# A nanobody against a bacterial 2'-5' RNA ligase

The nanobody covers a broad patch of this bacterial 2'-5' RNA ligase: an N-terminal loop, a short helix, the faces of several strands and the loops beside them. Aromatic rings and prolines offer surfaces for packing, with exposed backbone and charged groups between them.

Target: MFSDFLDLDATYPAELRDFREWHKGTPYFGFWAVEVSNPACLNKIEMYQEHLSDELHGGYARQPHITLAPAGLLADNHLPRDSVARQVEQLKKRSFRAFPLQLSGCNSFAVCPYLQIRDPLGNLDHIRECLGSIAEADNASGYTPHVTLGFYNQAYNPADIVEKIAEIRSYDISFMATEIVFAQYETRDVQGPYQVLHRIRLSSPDA

Starting nanobody: QVQLVESGGGLVQPGRSLRLSCAASGYISSFDIMAWYRQAPGKQRELVASILFSSYTNYADSVKGRFTISRDNGKNTVYLQMNSLKPEDTAVYYCNVGFTGYWGQGTQVTVSS

Numbering runs sequentially along each chain and follows no antibody scheme. Structures and binding effects alike are computed, so they are plausible estimates with no measurement behind them. Each step mutates the nanobody and is compared with the baseline, the best design so far.

## Step 1: Ser29Asn and Thr100Val

With Ser29Asn in CDR1 and Thr100Val in CDR3, the modelled interaction gets much weaker. In the baseline, Ser29 rests against target Phe109, and Thr100 against target Pro13 and Val111. The variant has no reliable pose, and neither mutation can be singled out. Both are dropped.

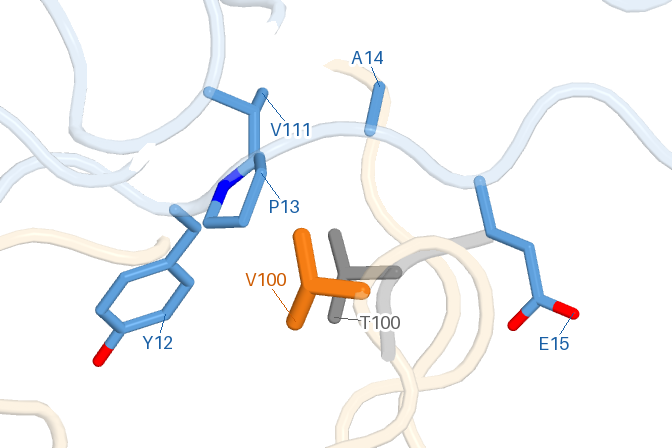
Thr100Val near target Pro13 and Val111, with the old side chain gray, the new one orange and target residues blue. Here and below, any dashes link polar atoms that lie close in one sampled model; the text counts only contacts that most of the models share.

## Step 2: Phe99Pro and Thr100Pro

Phe99Pro and Thr100Pro in CDR3 greatly weaken the modelled interaction and are discarded. Phe99 normally packs against target Phe19, Trp22 and Val190, and forms a backbone hydrogen bond with target Glu15. Prolines lack a backbone NH and restrict loop shape, which may explain why no dependable pose emerges.

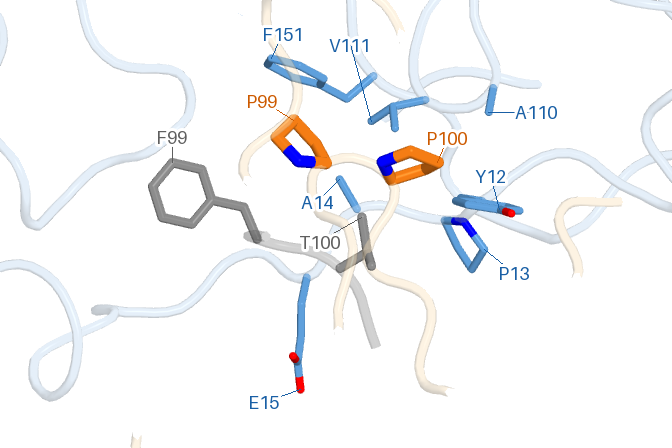
Phe99Pro and Thr100Pro laid onto the earlier design's pose, near target Pro13, Glu15 and Val111.

## Step 3: Tyr56Ile

Tyr56Ile in CDR2 makes the modelled interaction weaker, so the baseline stands. The tyrosine lies against target Phe29 and Gly72 and hydrogen-bonds to the backbone of Leu73. Isoleucine instead touches target Pro70 and Ala71. In this setting, the new packing apparently fails to repay the lost contacts.

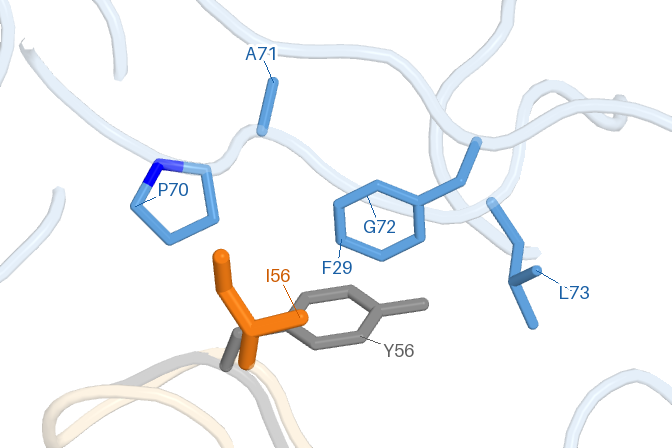
Tyr56Ile among target Phe29, Pro70, Ala71, Gly72 and Leu73.

## Step 4: Thr100Ser

The modelled interaction weakens sharply with Thr100Ser, which is set aside. Serine keeps the hydroxyl but lacks a methyl group that plausibly packs by target Pro13 and Val111, and the pose becomes uncertain. Valine also has that methyl, so step 1 may reflect a need for the hydroxyl too, or the change at position 29.

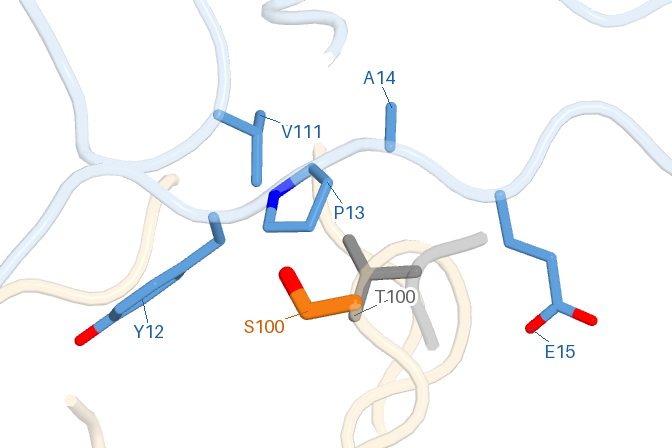
Thr100Ser near target Tyr12, Pro13 and Val111.

## Step 5: Phe53Asn and Phe99Gln

Pairing Phe53Asn in CDR2 with Phe99Gln in CDR3 leaves the modelled interaction far weaker. Polar amides replace one ring on target Pro70 and another against target Phe19, Trp22 and Val190. Lost hydrophobic packing is a likely cause, though no trustworthy pose is available to show it. Neither is kept.

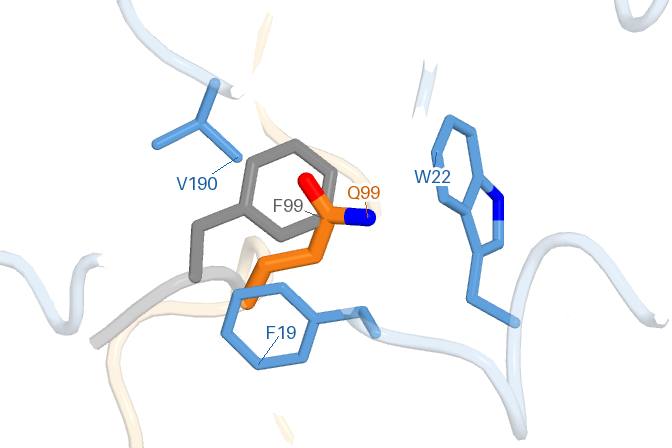
Phe99Gln beside target Phe19, Trp22 and Val190.

## Step 6: Leu52Ile and Tyr56Ile

With Leu52Ile and Tyr56Ile together in CDR2, the modelled interaction gets stronger, and both enter the baseline. Ile52 keeps leucine's contacts with target Phe29 and Pro70. Ile56 gives up the hydrogen bond to target Leu73 but packs on Phe29, Pro70 and Ala71. Elsewhere, binder Phe31 loses touch with target His146.

Ile56 alone did not reach target Phe29, so branching at position 52 may help the two side chains fit this nonpolar patch together. Leu52Ile is not tested by itself.

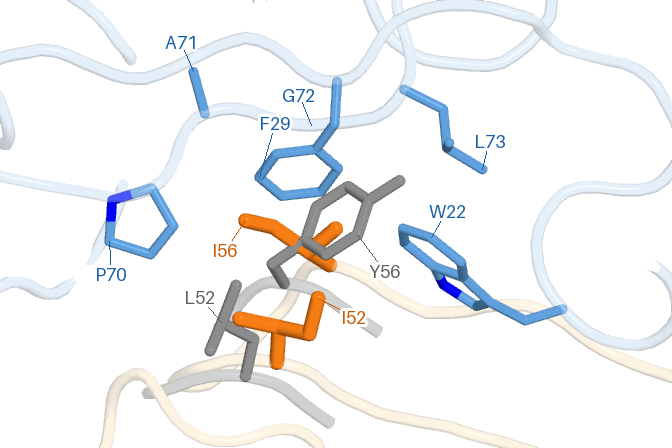
Leu52Ile and Tyr56Ile near target Trp22, Phe29, Pro70 and Ala71.

## Step 7: Ser50His

Ser50His in CDR2 weakens the modelled interaction considerably and is dropped. Serine only grazes target Trp22, whereas histidine packs against it. However, binder Thr100 loses target Tyr12 and Val111, and binder Gly101 loses its backbone hydrogen bond to target Pro13. The added bulk seems to unseat CDR3.

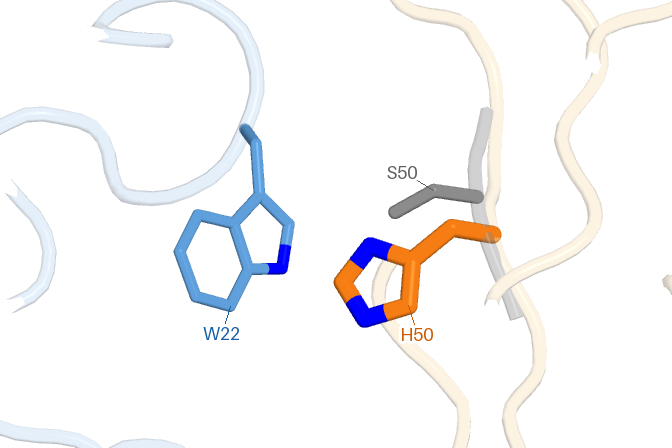
Ser50His beside target Trp22.

## Step 8: Phe31Arg and Tyr59Trp

Phe31Arg in CDR1 and Tyr59Trp in CDR2 give a much weaker modelled interaction, and the baseline is unchanged. Phe31 packs on target Thr67, Ala69, Pro70 and Tyr143. Arginine leaves this site to lie on target Phe109 and hydrogen-bond with His146 and Thr148. Binder Trp59 retains the backbone bond to target Lys24 and adds contact with His78.

Meanwhile, binder Tyr27 loses its backbone bond to target Ala110, and binder Tyr37 its hydrogen bond to target Glu21. The new contacts appear too little to offset these losses.

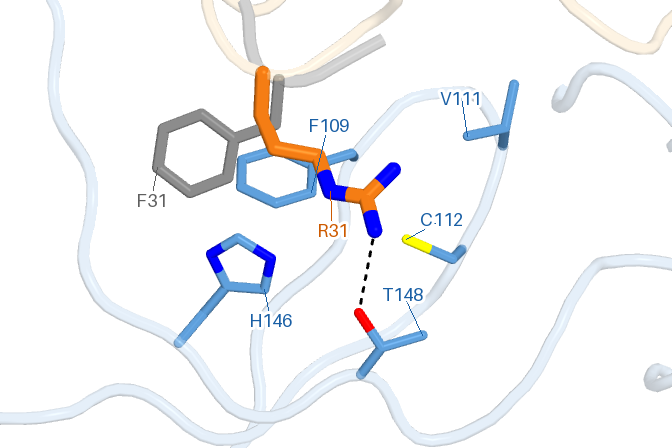
Phe31Arg near target Phe109, His146 and Thr148, with the old binder laid onto the new pose.

## Step 9: Gly101Lys

Gly101Lys in CDR3 strengthens the modelled interaction and is carried forward. The backbone hydrogen bond to target Pro13 survives, and the new side chain lies along target Glu15. Opposite charges may help, although the contact is packing with no salt bridge evident. Binder Gln1 also gains contact with target Asp9, and binder Tyr27 a hydrogen bond to target Thr144.

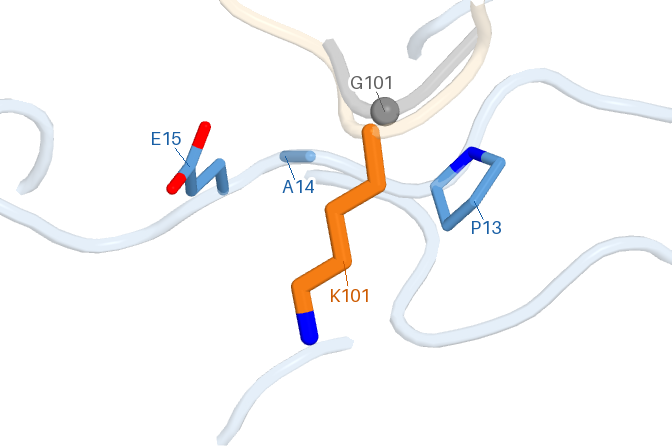
Gly101Lys beside target Pro13, Ala14 and Glu15.

## Step 10: Phe31Ile

Under Phe31Ile the modelled interaction gets weaker, so phenylalanine stays. The ring spans target Thr67, Leu68, Pro70 and Tyr143, while isoleucine reaches only Thr67, probably because its branched shape fits poorly. Binder Gln3 also loses hydrogen bonds to the target backbone at Asp9 and Ala10.

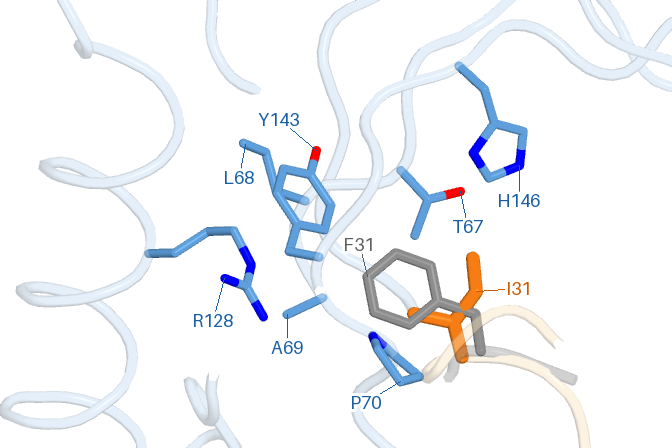
Phe31Ile among target Thr67, Leu68, Pro70 and Tyr143.

## Step 11: Phe31Tyr

Phe31Tyr produces a far weaker modelled interaction and is discarded. The only addition is a hydroxyl, yet the complex can no longer be placed with confidence. The site between target Thr67, Pro70 and Tyr143 may lack room or a partner for a polar tip.

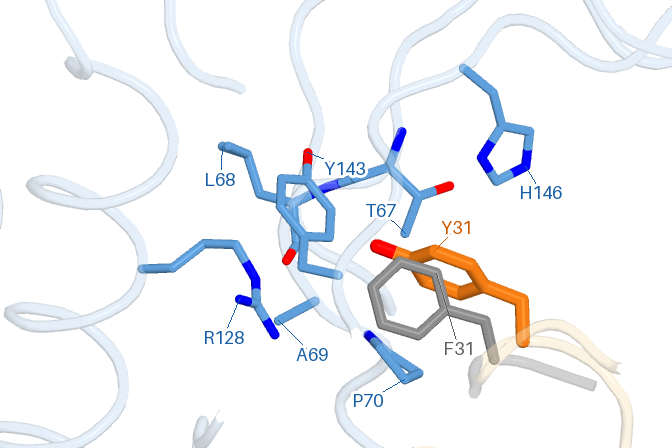
Phe31Tyr laid onto the earlier design's pose, near target Thr67, Pro70 and Tyr143.

## Step 12: Ser50Gly and Phe53Tyr

The modelled interaction gets stronger with Ser50Gly and Phe53Tyr in CDR2, and both join the baseline. Gly50, like serine, scarcely meets target Trp22. Phe53 had come to lie on target Asp138 and Asn139; tyrosine packs on Pro70 and Asn139 and hydrogen-bonds to Arg128 and Asn139. Binder Asn58 gains packing on target Trp22, and binder Asp61 a salt bridge with target Lys24.

A hydroxyl plausibly suits this polar edge, and glycine may let the loop settle, but their contributions cannot be separated.

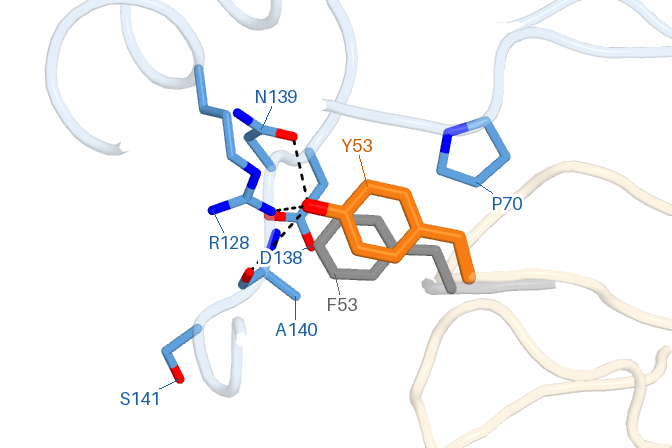
Phe53Tyr near target Pro70, Arg128, Asp138 and Asn139.

## Step 13: Phe31Leu and Tyr53Asn

Phe31Leu with Tyr53Asn leaves the modelled interaction essentially unchanged, and neither is adopted. Leucine keeps target Thr67 and Pro70 but loses Leu68, Ala69 and Tyr143. Asparagine still touches target Pro70, trading tyrosine's hydrogen bonds for one to the backbone of target Asp138. In this pairing, neither position appears to require a ring.

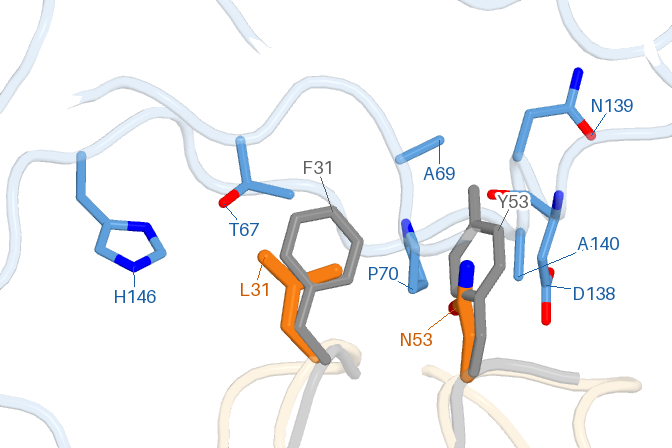
Phe31Leu and Tyr53Asn near target Thr67, Pro70, Asp138 and Asn139.

## Step 14: Ser30Thr and Asp32Glu

After Ser30Thr and Asp32Glu in CDR1, the modelled interaction holds about level, and the baseline stays. Position 30 only brushes the target loop at Gly142 with either residue. The longer Glu32 packs on target Val111, which aspartate hardly reaches, but an acid probably gains little against a nonpolar side chain.

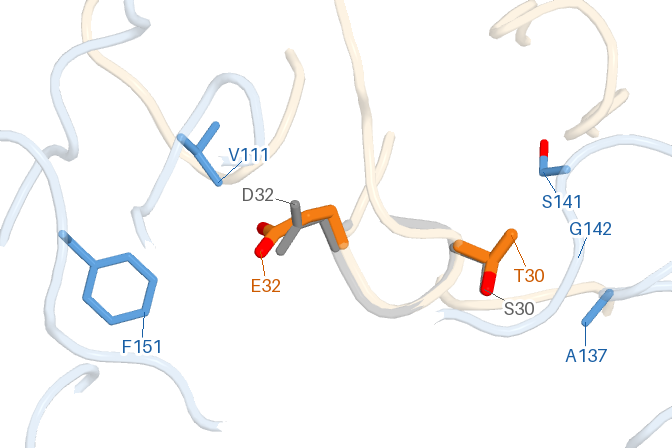
Ser30Thr and Asp32Glu near target Val111, Ser141 and Gly142.

## Step 15: Gly26Ser and Thr57Ser

Gly26Ser in CDR1 and Thr57Ser in CDR2 weaken the modelled interaction and are not kept. Before and after, position 26 only skims target Asp4, and position 57 target Trp22 and His78, so direct contacts explain little. Binder Gln3 loses its hydrogen bonds with target Asp9, Ala10 and Tyr12, perhaps because replacing glycine shifts the nearby backbone.

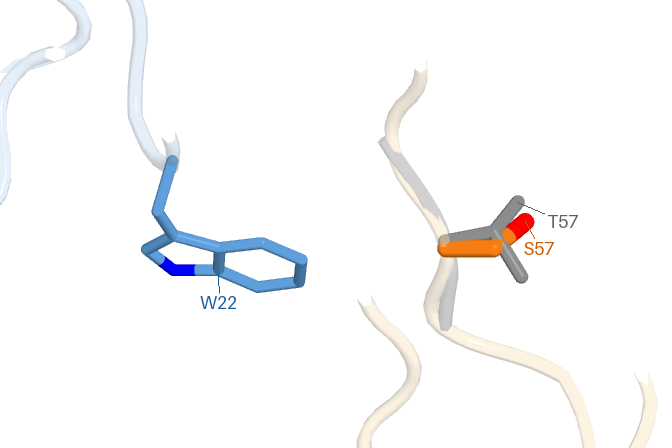
Thr57Ser beside target Trp22.

## What this target wants

The best design is that of step 12, carrying Ser50Gly, Leu52Ile, Phe53Tyr, Tyr56Ile and Gly101Lys. Its modelled interaction is much stronger than the starting design's, and its interface is confidently predicted.

Final nanobody: QVQLVESGGGLVQPGRSLRLSCAASGYISSFDIMAWYRQAPGKQRELVAGIIYSSITNYADSVKGRFTISRDNGKNTVYLQMNSLKPEDTAVYYCNVGFTKYWGQGTQVTVSS

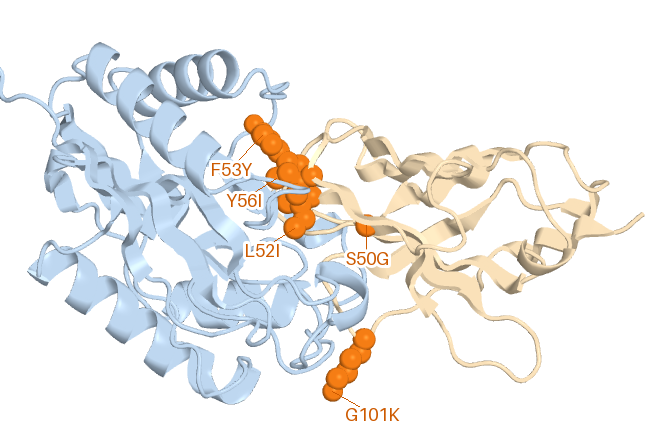
The final complex, with the target pale blue, the binder pale orange and side chains that differ from the start as orange spheres.

In CDR3, the predictions favor Phe99 against target Phe19 and Trp22, threonine at 100 by target Pro13 and Val111, and lysine at 101 along target Glu15, with the backbone hydrogen bonds intact. In CDR2, they favor paired isoleucines at 52 and 56 over target Phe29 and Pro70, a very small residue at 50, and a hydrogen-bonding side chain at 53. In CDR1, position 31 suits a nonpolar residue that reaches both target Thr67 and Pro70: phenylalanine, or leucine when accompanied by Asn53. Binder Gln3, Tyr27 and Tyr37 supply further hydrogen bonds that seem worth preserving.

The predictions disfavor bulk at 50, serine at 100, tyrosine or isoleucine at 31, and Ile56 without Ile52. Prolines at 99 and 100, glutamine at 99 and arginine at 31 also look risky, though each appears only in a double mutant.